# A minibinder interface on PhzF

A loop phenylalanine, joined by prolines and small aliphatic residues, formed a distinctive nonpolar patch on the target, the phenazine biosynthesis protein PhzF. Glycine- and proline-rich loops and several charged side chains completed the site.

Target sequence: MLRFTQVDVFTDRLTLGNPVAVVHDADDLTPEQMAAFARWTNLSETTFLLRPSDPRADYRLRIFTPGRELPFAGHPTLGSARAWLAAGGVPRGQSLVQECGAGTVDVRRDGERLAFAAPPLLRGGPVADDDVATIAGQVGVDPTEVVDAQWCDNGPGWVTLLLADAARVLALDPGPLTGPFADVGVVGPHPPGSEVDLEVRAFTETVEDPVTGSLNAAVGQWLVAAGRLPPSYVAAQGTRLGRRGRVHVSTEAGRTWVGGDTVLGVAGEVALP

Starting 75-residue minibinder: GNPYAWYYSSPYEYFPEFYKRDVRPLLYKFEVKMAKAGGEERRRILEDFLRKLQAIYDEYLRDVREEYEKELREA

The two are predicted to dock like this:
Amino acid sequence: MLRFTQVDVFTDRLTLGNPVAVVHDADDLTPEQMAAFARWTNLSETTFLLRPSDPRADYRLRIFTPGRELPFAGHPTLGSARAWLAAGGVPRGQSLVQECGAGTVDVRRDGERLAFAAPPLLRGGPVADDDVATIAGQVGVDPTEVVDAQWCDNGPGWVTLLLADAARVLALDPGPLTGPFADVGVVGPHPPGSEVDLEVRAFTETVEDPVTGSLNAAVGQWLVAAGRLPPSYVAAQGTRLGRRGRVHVSTEAGRTWVGGDTVLGVAGEVALP
Amino acid sequence: GNPYAWYYSSPYEYFPEFYKRDVRPLLYKFEVKMAKAGGEERRRILEDFLRKLQAIYDEYLRDVREEYEKELREA
């Protein structure tokens, strides 16, 4: 029997975030057992906490989708860190240090909220005008409504449109994307004094993604550097899907941190061999 | 190396993203230009497309080769 935790991430209310399943003390499991279990849980990701091999690390984390192992993933990192702390883990320092396929990753603690550093950007910068027109058409937006656009590609290949306000973002209903751009973010600010600062939607060729760590990471890097958002802000995502994602983005000393609340949803044991 | 190291374990695994990010928009632009073009302009459009396509594939293949060579050294 191994300790098992499910954590809902980017939310303070269970069922409204992005969940992850966490298997504790998994050092004796084979990769094949890990993959089989992740396939069986059928969550976006299932993770396995292991003893670290790096003396700097607090724990080692292996991250699986139903189909493959990932070197790193944002919300699974936050959920696993929460599960590790809840199980009595004692960090060596103020931040937790996670060992994973991407190397060592810091998990910042800000009270109960946890954050990871934005992954490296593979492609940023301006989007050509003819591409902007194409992307706008794909999401049902007139090109004149686009305030700015940027490549926000840190792996998934996001390209993002900034609209004038959150209300316009929430009004969109393109369905599954057709056309040349497969992964399109659309963002817009909420009015000053609102509960949240930015509305974020992530459209794909299949389903809209409810709460998107990769997109929010790159959008934060972009919009804070552009002077359009303060160094610390809160993004709302998933509203049109019946979720209530809250992504806390902060920029300090040129580093962007992506964080959120976590909720322990399931605590128990799993009968893994 | 592997520019996708945070998302994929190796360049062998990131071809679908490379295709979606770099190849598909290039193909789309080629098709649009060809639909509007006639005569000698079609040849120029084809030549430009092939040059650009080769360049992005060369970059991708370089990353694959570098990662493969790294894996052989570390094995």
């Amino acid at each position: 029997m191994l300790r098992f935790t499910q954590v809902d991430v980017f939310t303070d209310r269970l069922t409204l975030g992005n969940p992850v399943a966490v298997v504790h003390d998994a050092d004796d499991l084979t990769p094949e057992q890990m993959a089989a279990f992740a396939r069986w849980t059928n969550l976006s990701e299932t993770t396995f906490l292991l003893r670290p091999s790096d003396p700097r690390a607090d724990y080692r984390l292996r991250i699986f989708t139903p189909g493959r192992e990932l070197p790193f993933a944002g919300h699974p990192t936050l959920g696993s860190a929460r599960a590790w702390l809840a199980a009595g883990g004692v960090p060596r320092g103020q931040s937790l240090v996670q060992e994973c396929g991407a190397g060592t990753v810091d998990v910042r603690r800000d009270g109960e909220r946890l954050a990871f550093a934005a992954p490296p950007l593979l492609r940023g910068g301006p989007v050509a005008d003819d591409d902007v027109a194409t992307i706008a058409g794909q999401v049902g937006v007139d090109p004149t409504e686009v305030v700015d656009a940027q490549w926000c590609d840190n792996g998934p290949g996001w390209v993002t449109l900034l609209l004038a306000d959150a209300a316009r973002v929430l009004a969109l209903d393109p369905g599954p994307l057709t056309g040349p751009f497969a992964d399109v973010g659309v963002v817009g600010p909420h009015p000053p004094g609102s509960e949240v600062d930015l509305e974020v939607r992530a459209f794909t060729e299949t389903v809209e993604d409810p709460v998107t760590g990769s997109l929010n990471a790159a959008v934060g890097q972009w919009l804070v550097a552009a002077g359009r958002l303060p160094p610390s802000y809160v993004a709302a995502q998933g509203t049109r899907l019946g979720r209530r994602g809250r992504v806390h983005v902060s920029t300090e000393a040129g580093r962007t941190w992506v964080g959120g609340d976590t909720v322990l949803g399931v605590a128990g044991e799993v009968a893994l061999p | 190396g592997n520019p996708y190291a945070w998302y994929y374990s190796s360049p062998y695994e990131y071809f679908p993203e490379f295709y979606k990010r770099d190849v598909r928009p290039l193909l789309y632009k080629f098709e649009v230009k060809m639909a509007k073009a006639g005569g000698e302009e079609r040849r120029r459009i084809l030549e430009d497309f092939l040059r650009k396509l080769q360049a992005i594939y060369d970059e991708y293949l370089r990353d694959v080769r570098e990662e493969y060579e790294k894996e052989l050294r570390e094995a």

All structures and outcomes here were computed rather than measured, so each verdict on binding is a prediction from a modelled interface.

The binder's N-terminal loop set Trp6 against target Phe72, Ala102, Val105, Pro119 and Pro120, while its first helix supplied salt bridges and further packing. Each variant was made from, and compared with, the best design so far, called the incumbent.

## The face of the first helix

Phe18Trp/Pro25Val changed two helix residues: Phe18 had no steady target contact, and Pro25 lay against target Phe181. The predicted consequence was preserved binding, and the incumbent stayed. Trp18 found no lasting partner, while Val25 reached target Pro180 as well as Phe181. The pose shifted and Trp6 lost target Phe72 and Ala102, so gains and losses may have cancelled.

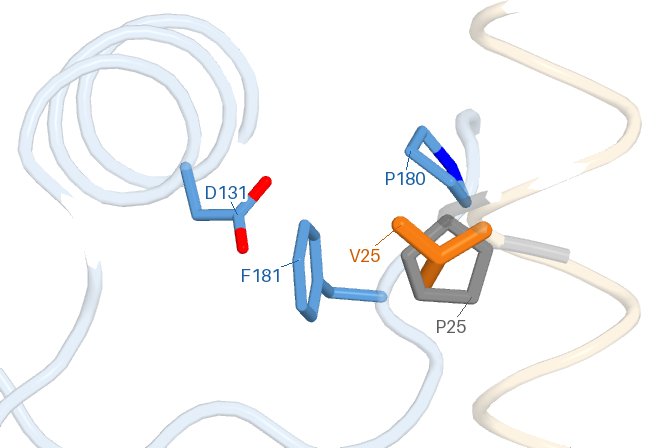
Pro25Val beside target Pro180 and Phe181, with the old side chain gray, the new one orange and target residues blue. These views use one predicted model apiece and draw its polar contacts as dashes; the discussion ignores those that don't recur across predictions.

Arg21Asn/Arg24His/Pro25Phe also replaced that proline. Arg21 had formed a salt bridge with target Asp153, and Arg24 had paired with target Glu205 while hydrogen-bonding to the Gly179 and Pro180 backbone. Here is what the changes did in the model: they lowered affinity sharply. No reliable pose emerged. Shorter, largely neutral side chains probably could not replace the arginines, though the bulky Phe25 may also have interfered.

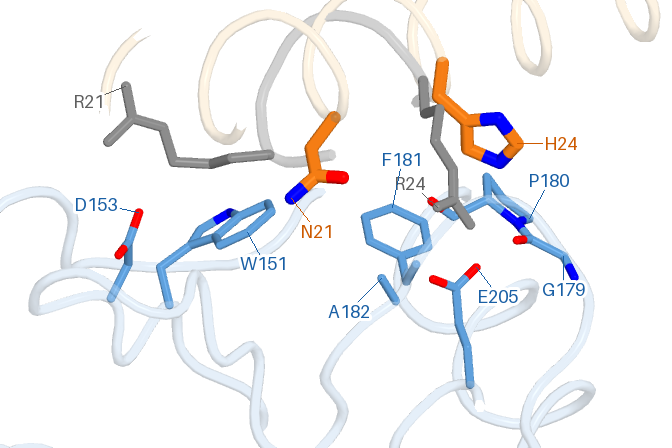
Arg21Asn/Arg24His laid onto the earlier pose, near target Asp153, Pro180 and Glu205.

Tyr8Leu/Glu17Leu replaced a loop tyrosine resting on target Arg68 and a helix glutamate that touched target Pro156, close to the like-charged Asp183. With these changes, binding was expected to be comparable, and the incumbent was retained. Both leucines only grazed the target, and Tyr7 gained a hydrogen bond to target Arg68. Relief of charge repulsion may have offset the lost packing.

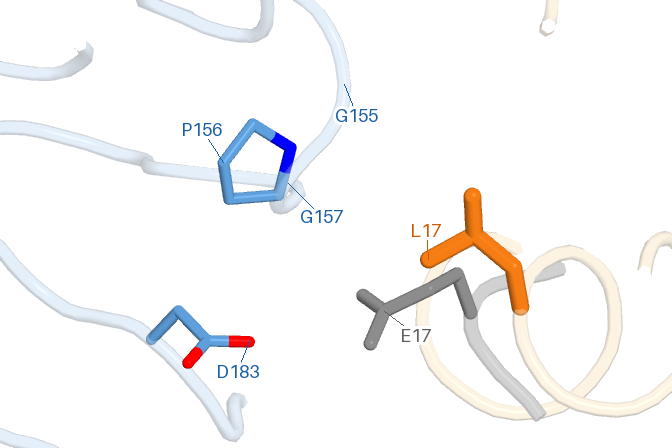
Glu17Leu near target Gly155, Pro156 and Asp183.

## The loop tyrosines and helix charges

In Tyr7Phe/Tyr8Gly/Lys20Arg, the original Tyr7 had lain on target Gly155 and Pro156, with a backbone hydrogen bond to Arg68. Tyr8 had touched target Arg68, and Lys20 had met target Ala182 and Asp183. The prediction classed this variant as affinity-lowering. It could not be placed with confidence. Losing the Tyr7 hydroxyl or loosening the loop with glycine were both plausible causes.

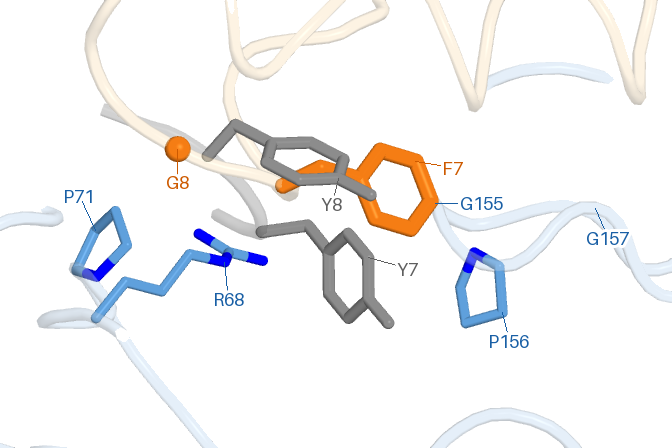
Tyr7Phe/Tyr8Gly laid onto the earlier pose, near target Arg68, Gly155 and Pro156.

Tyr4Leu/Lys20Asn/Arg24Ser removed a loop ring lying on target Leu122 and Gly155, along with the positive charges facing target Asp183 and Glu205. The modelled consequence was greatly weakened binding. The pose was uncertain, perhaps because short, neutral residues could not hold this acidic edge, although the change at Tyr4 could have contributed.

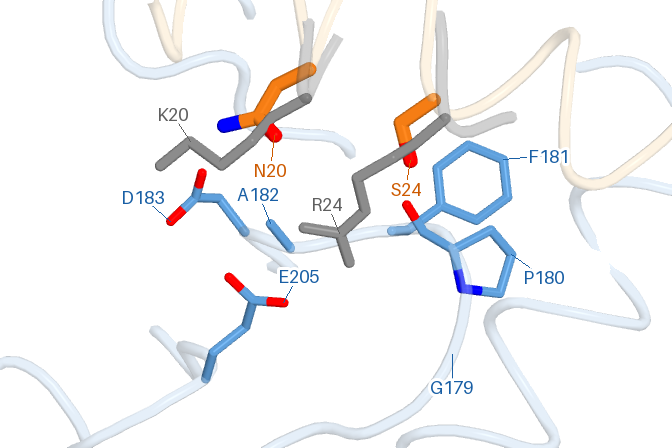
Lys20Asn/Arg24Ser laid onto the earlier pose, near target Asp183 and Glu205.

Tyr7Phe/Lys29Leu altered the tyrosine on target Gly155 and Pro156 and the helix lysine paired with target Asp131. In the prediction, this lowered affinity. Again no dependable pose was found. Leucine cannot form a salt bridge, but the recurrence of Tyr7Phe also cast suspicion on the missing hydroxyl.

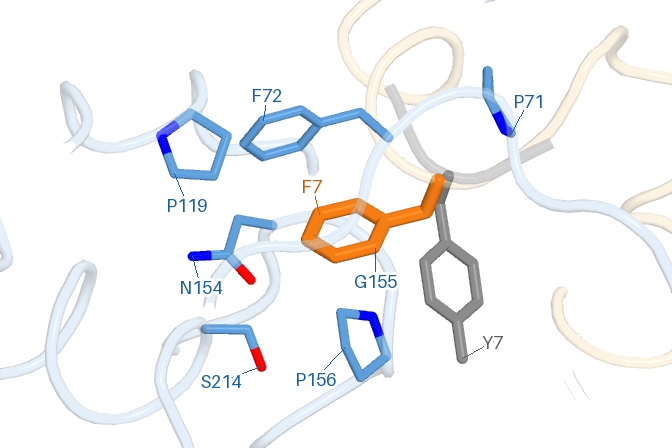
Tyr7Phe with target Pro71, Phe72, Gly155 and Pro156.

Ala5Val/Tyr8Phe/Arg21Glu changed an alanine that brushed target Pro71 and Ala102, the tyrosine on target Arg68, and the arginine paired with target Asp153. Once these were made, binding was expected to be far poorer. The model settled on no convincing pose. Charge reversal was the likeliest reason, since a glutamate would repel the aspartate that arginine had attracted.

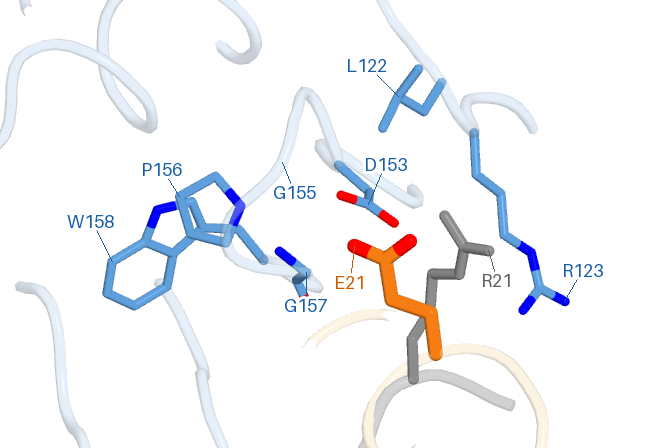
Arg21Glu laid onto the earlier pose, near target Asp153, Gly155 and Pro156.

## The rim from target Leu122 to Phe181

Pro3Lys/Pro25Val replaced a loop proline that made only glancing contact with target Leu122 and the helix proline on target Phe181. This variant was predicted to be strongly affinity-enhancing and became the incumbent. Lys3 lay along target Pro120 and Leu122, as lysine's long hydrocarbon stem allows, and Val25 kept target Phe181. Tyr8 moved from target Arg68 to Leu122 and Gly155, hydrogen-bonding to the glycine's backbone. A better-seated loop may explain the gain. Valine could also have relieved a proline's strain on the helix, though it had brought no net benefit alongside Phe18Trp.

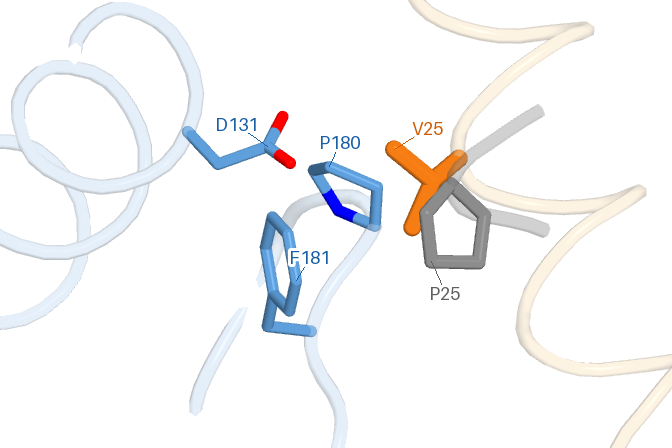
Pro25Val near target Asp131, Pro180 and Phe181.

Tyr19Phe/Asp22Glu/Arg24Lys made conservative changes in the helix. Tyr19 had no steady target contact, Asp22 paired with target Arg123, and Arg24 engaged target Gly179, Pro180 and Glu205. The computed consequence was strengthened binding, and this variant became the incumbent. Glu22 and Lys24 kept their salt bridges, Lys24 lost the backbone hydrogen bonds, and Phe19 made no lasting contact. The contacts did not explain the gain, although glutamate generally suits a helix better than aspartate.

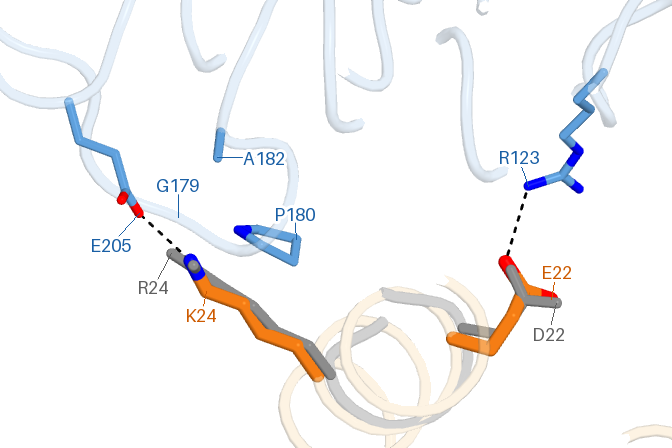
Asp22Glu/Arg24Lys with target Arg123, Pro180 and Glu205.

## Around binder Trp6 and Tyr7

Lys3Asp/Tyr7His/Arg21Val replaced the lysine on target Pro120 and Leu122 and the tyrosine now spanning target Leu70, Gly155 and Pro156. It also removed the arginine holding target Asp153 and the Gly155 and Pro156 backbone. The changes lowered predicted affinity steeply. Asp3 and Val21 hardly reached the target, His7 lost target Leu70, and the pose shifted, separating Glu22 from target Arg123. The shorter side chains apparently weakened both loop and helix anchoring.

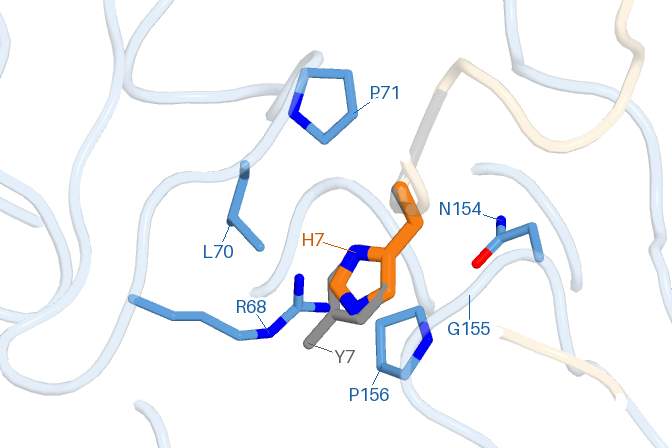
Tyr7His near target Arg68, Leu70, Gly155 and Pro156.

Tyr7His/Glu13Trp changed the same tyrosine and a helix glutamate paired with target Arg68. With this pair in place, binding was expected to be much poorer. His7 kept target Gly155 and Pro156 but lost Leu70, Trp13 found no steady partner, and Tyr8 left target Leu122. Both the smaller ring and the missing salt bridge may have mattered.

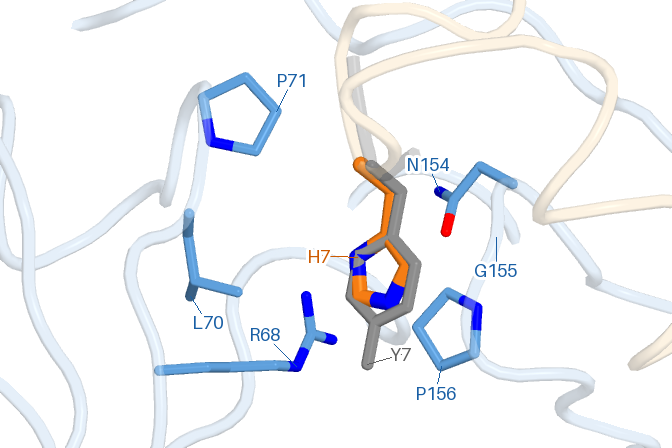
Tyr7His beside target Leu70, Gly155 and Pro156.

Ala5Pro/Tyr7Phe/Phe18Trp involved an alanine skimming target Pro71, Gly101 and Ala102, the tyrosine on target Leu70, Gly155 and Pro156, and a phenylalanine now resting on target Arg123. The model classed the variant as strongly affinity-lowering. It gave no trustworthy pose. Proline may have distorted the loop beside Trp6, but the lost hydroxyl and the larger ring at position 18 were also candidates.

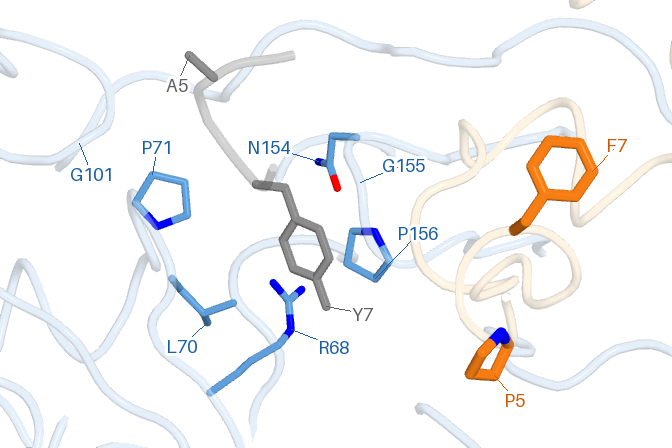
Ala5Pro/Tyr7Phe laid onto the earlier pose, near target Leu70, Pro71, Gly101 and Pro156.

Trp6Tyr/Glu22Asp changed the tryptophan in the target's Phe72 patch and the glutamate paired with target Arg123. The predicted consequence was much weaker binding. Tyr6 gained a backbone hydrogen bond to target Phe72 but no longer reached Ala102 or Val105, and Tyr8 lost its packing on target Leu122 and Gly155. Asp22 kept the salt bridge. The smaller ring may have covered the patch less well, and the return to aspartate may have added a cost.

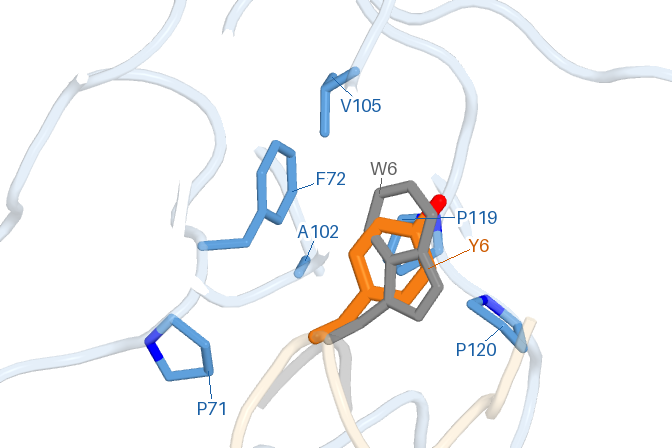
Trp6Tyr among target Phe72, Ala102, Val105, Pro119 and Pro120.

Tyr7His/Lys24Asn/Tyr28Met changed the tyrosine reaching target Leu70, the lysine on target Pro180 and Glu205, and a helix tyrosine against target Thr134 and Pro180. In the model, these changes cut affinity severely. His7 hydrogen-bonded to target Arg68 but again lost Leu70. Asn24 lost the salt bridge, and Met28 traded target Thr134 for Gly179. The new contacts apparently could not make up for those given away.

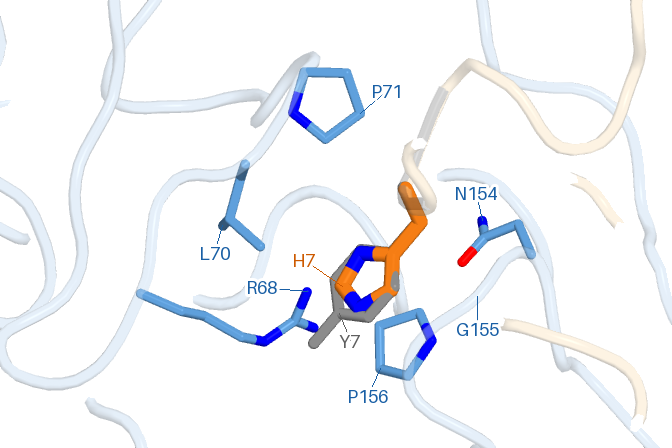
Tyr7His with target Arg68, Leu70 and Pro156.

Trp6Ala/Tyr7Asp removed the rings covering the target's Phe72 patch and its Leu70, Gly155 and Pro156. With both changes, binding was expected to be poorer. Ala6 kept only target Pro119, Asp7 lost target Leu70, and Glu13 parted from target Arg68. Reduced nonpolar burial was a likely cause, but the contacts did not explain why the drop was smaller than for Trp6Tyr/Glu22Asp.

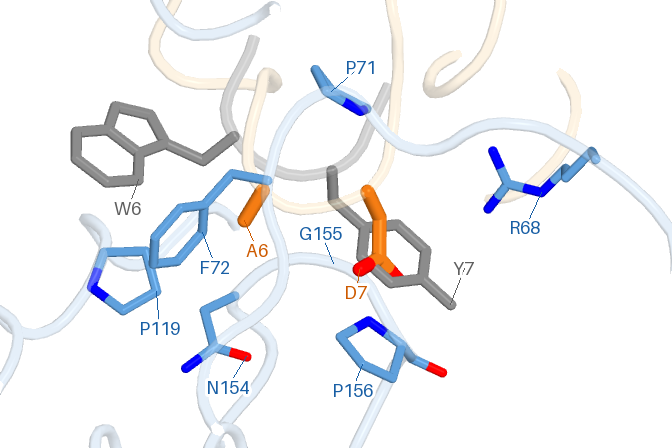
Trp6Ala/Tyr7Asp near target Phe72, Pro119, Gly155 and Pro156.

## The whole interface

The best design carried Pro3Lys/Tyr19Phe/Asp22Glu/Arg24Lys/Pro25Val. It had a confidently modelled interface and was predicted to bind far better than the start.

Final sequence: GNKYAWYYSSPYEYFPEFFKREVKVLLYKFEVKMAKAGGEERRRILEDFLRKLQAIYDEYLRDVREEYEKELREA

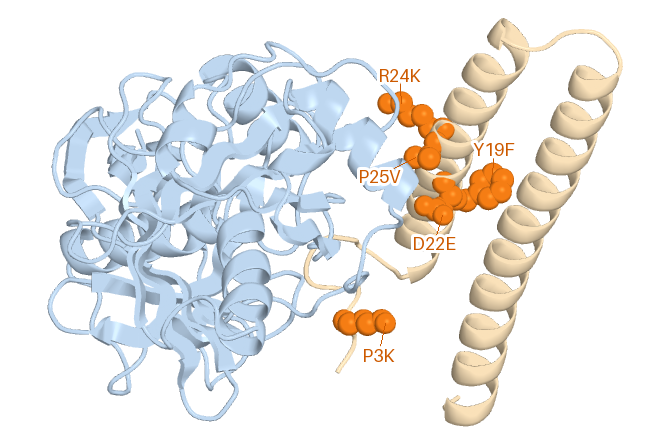
The final complex, with the target pale blue, the binder pale orange and side chains that differ from the start as orange spheres.

No change was tested alone, so the preferences were inferred from combinations. In the binder's loop, the predictions favored tryptophan at position 6 for the target's Phe72 patch and tyrosine at 7 for target Leu70, Gly155 and Pro156. The long Lys3, with Tyr4 and Tyr8, covered target Leu122.

Along the helix, the predictions favored complementary charges: Glu13 for target Arg68, Arg21 for target Asp153, Glu22 for target Arg123, a positive residue at 24 for target Glu205, and Lys29 for target Asp130 and Asp131. Val25 and Tyr28 supplied packing around target Pro180. They disfavored variants that shrank Trp6, replaced Tyr7 even with phenylalanine, or neutralized or reversed these charges.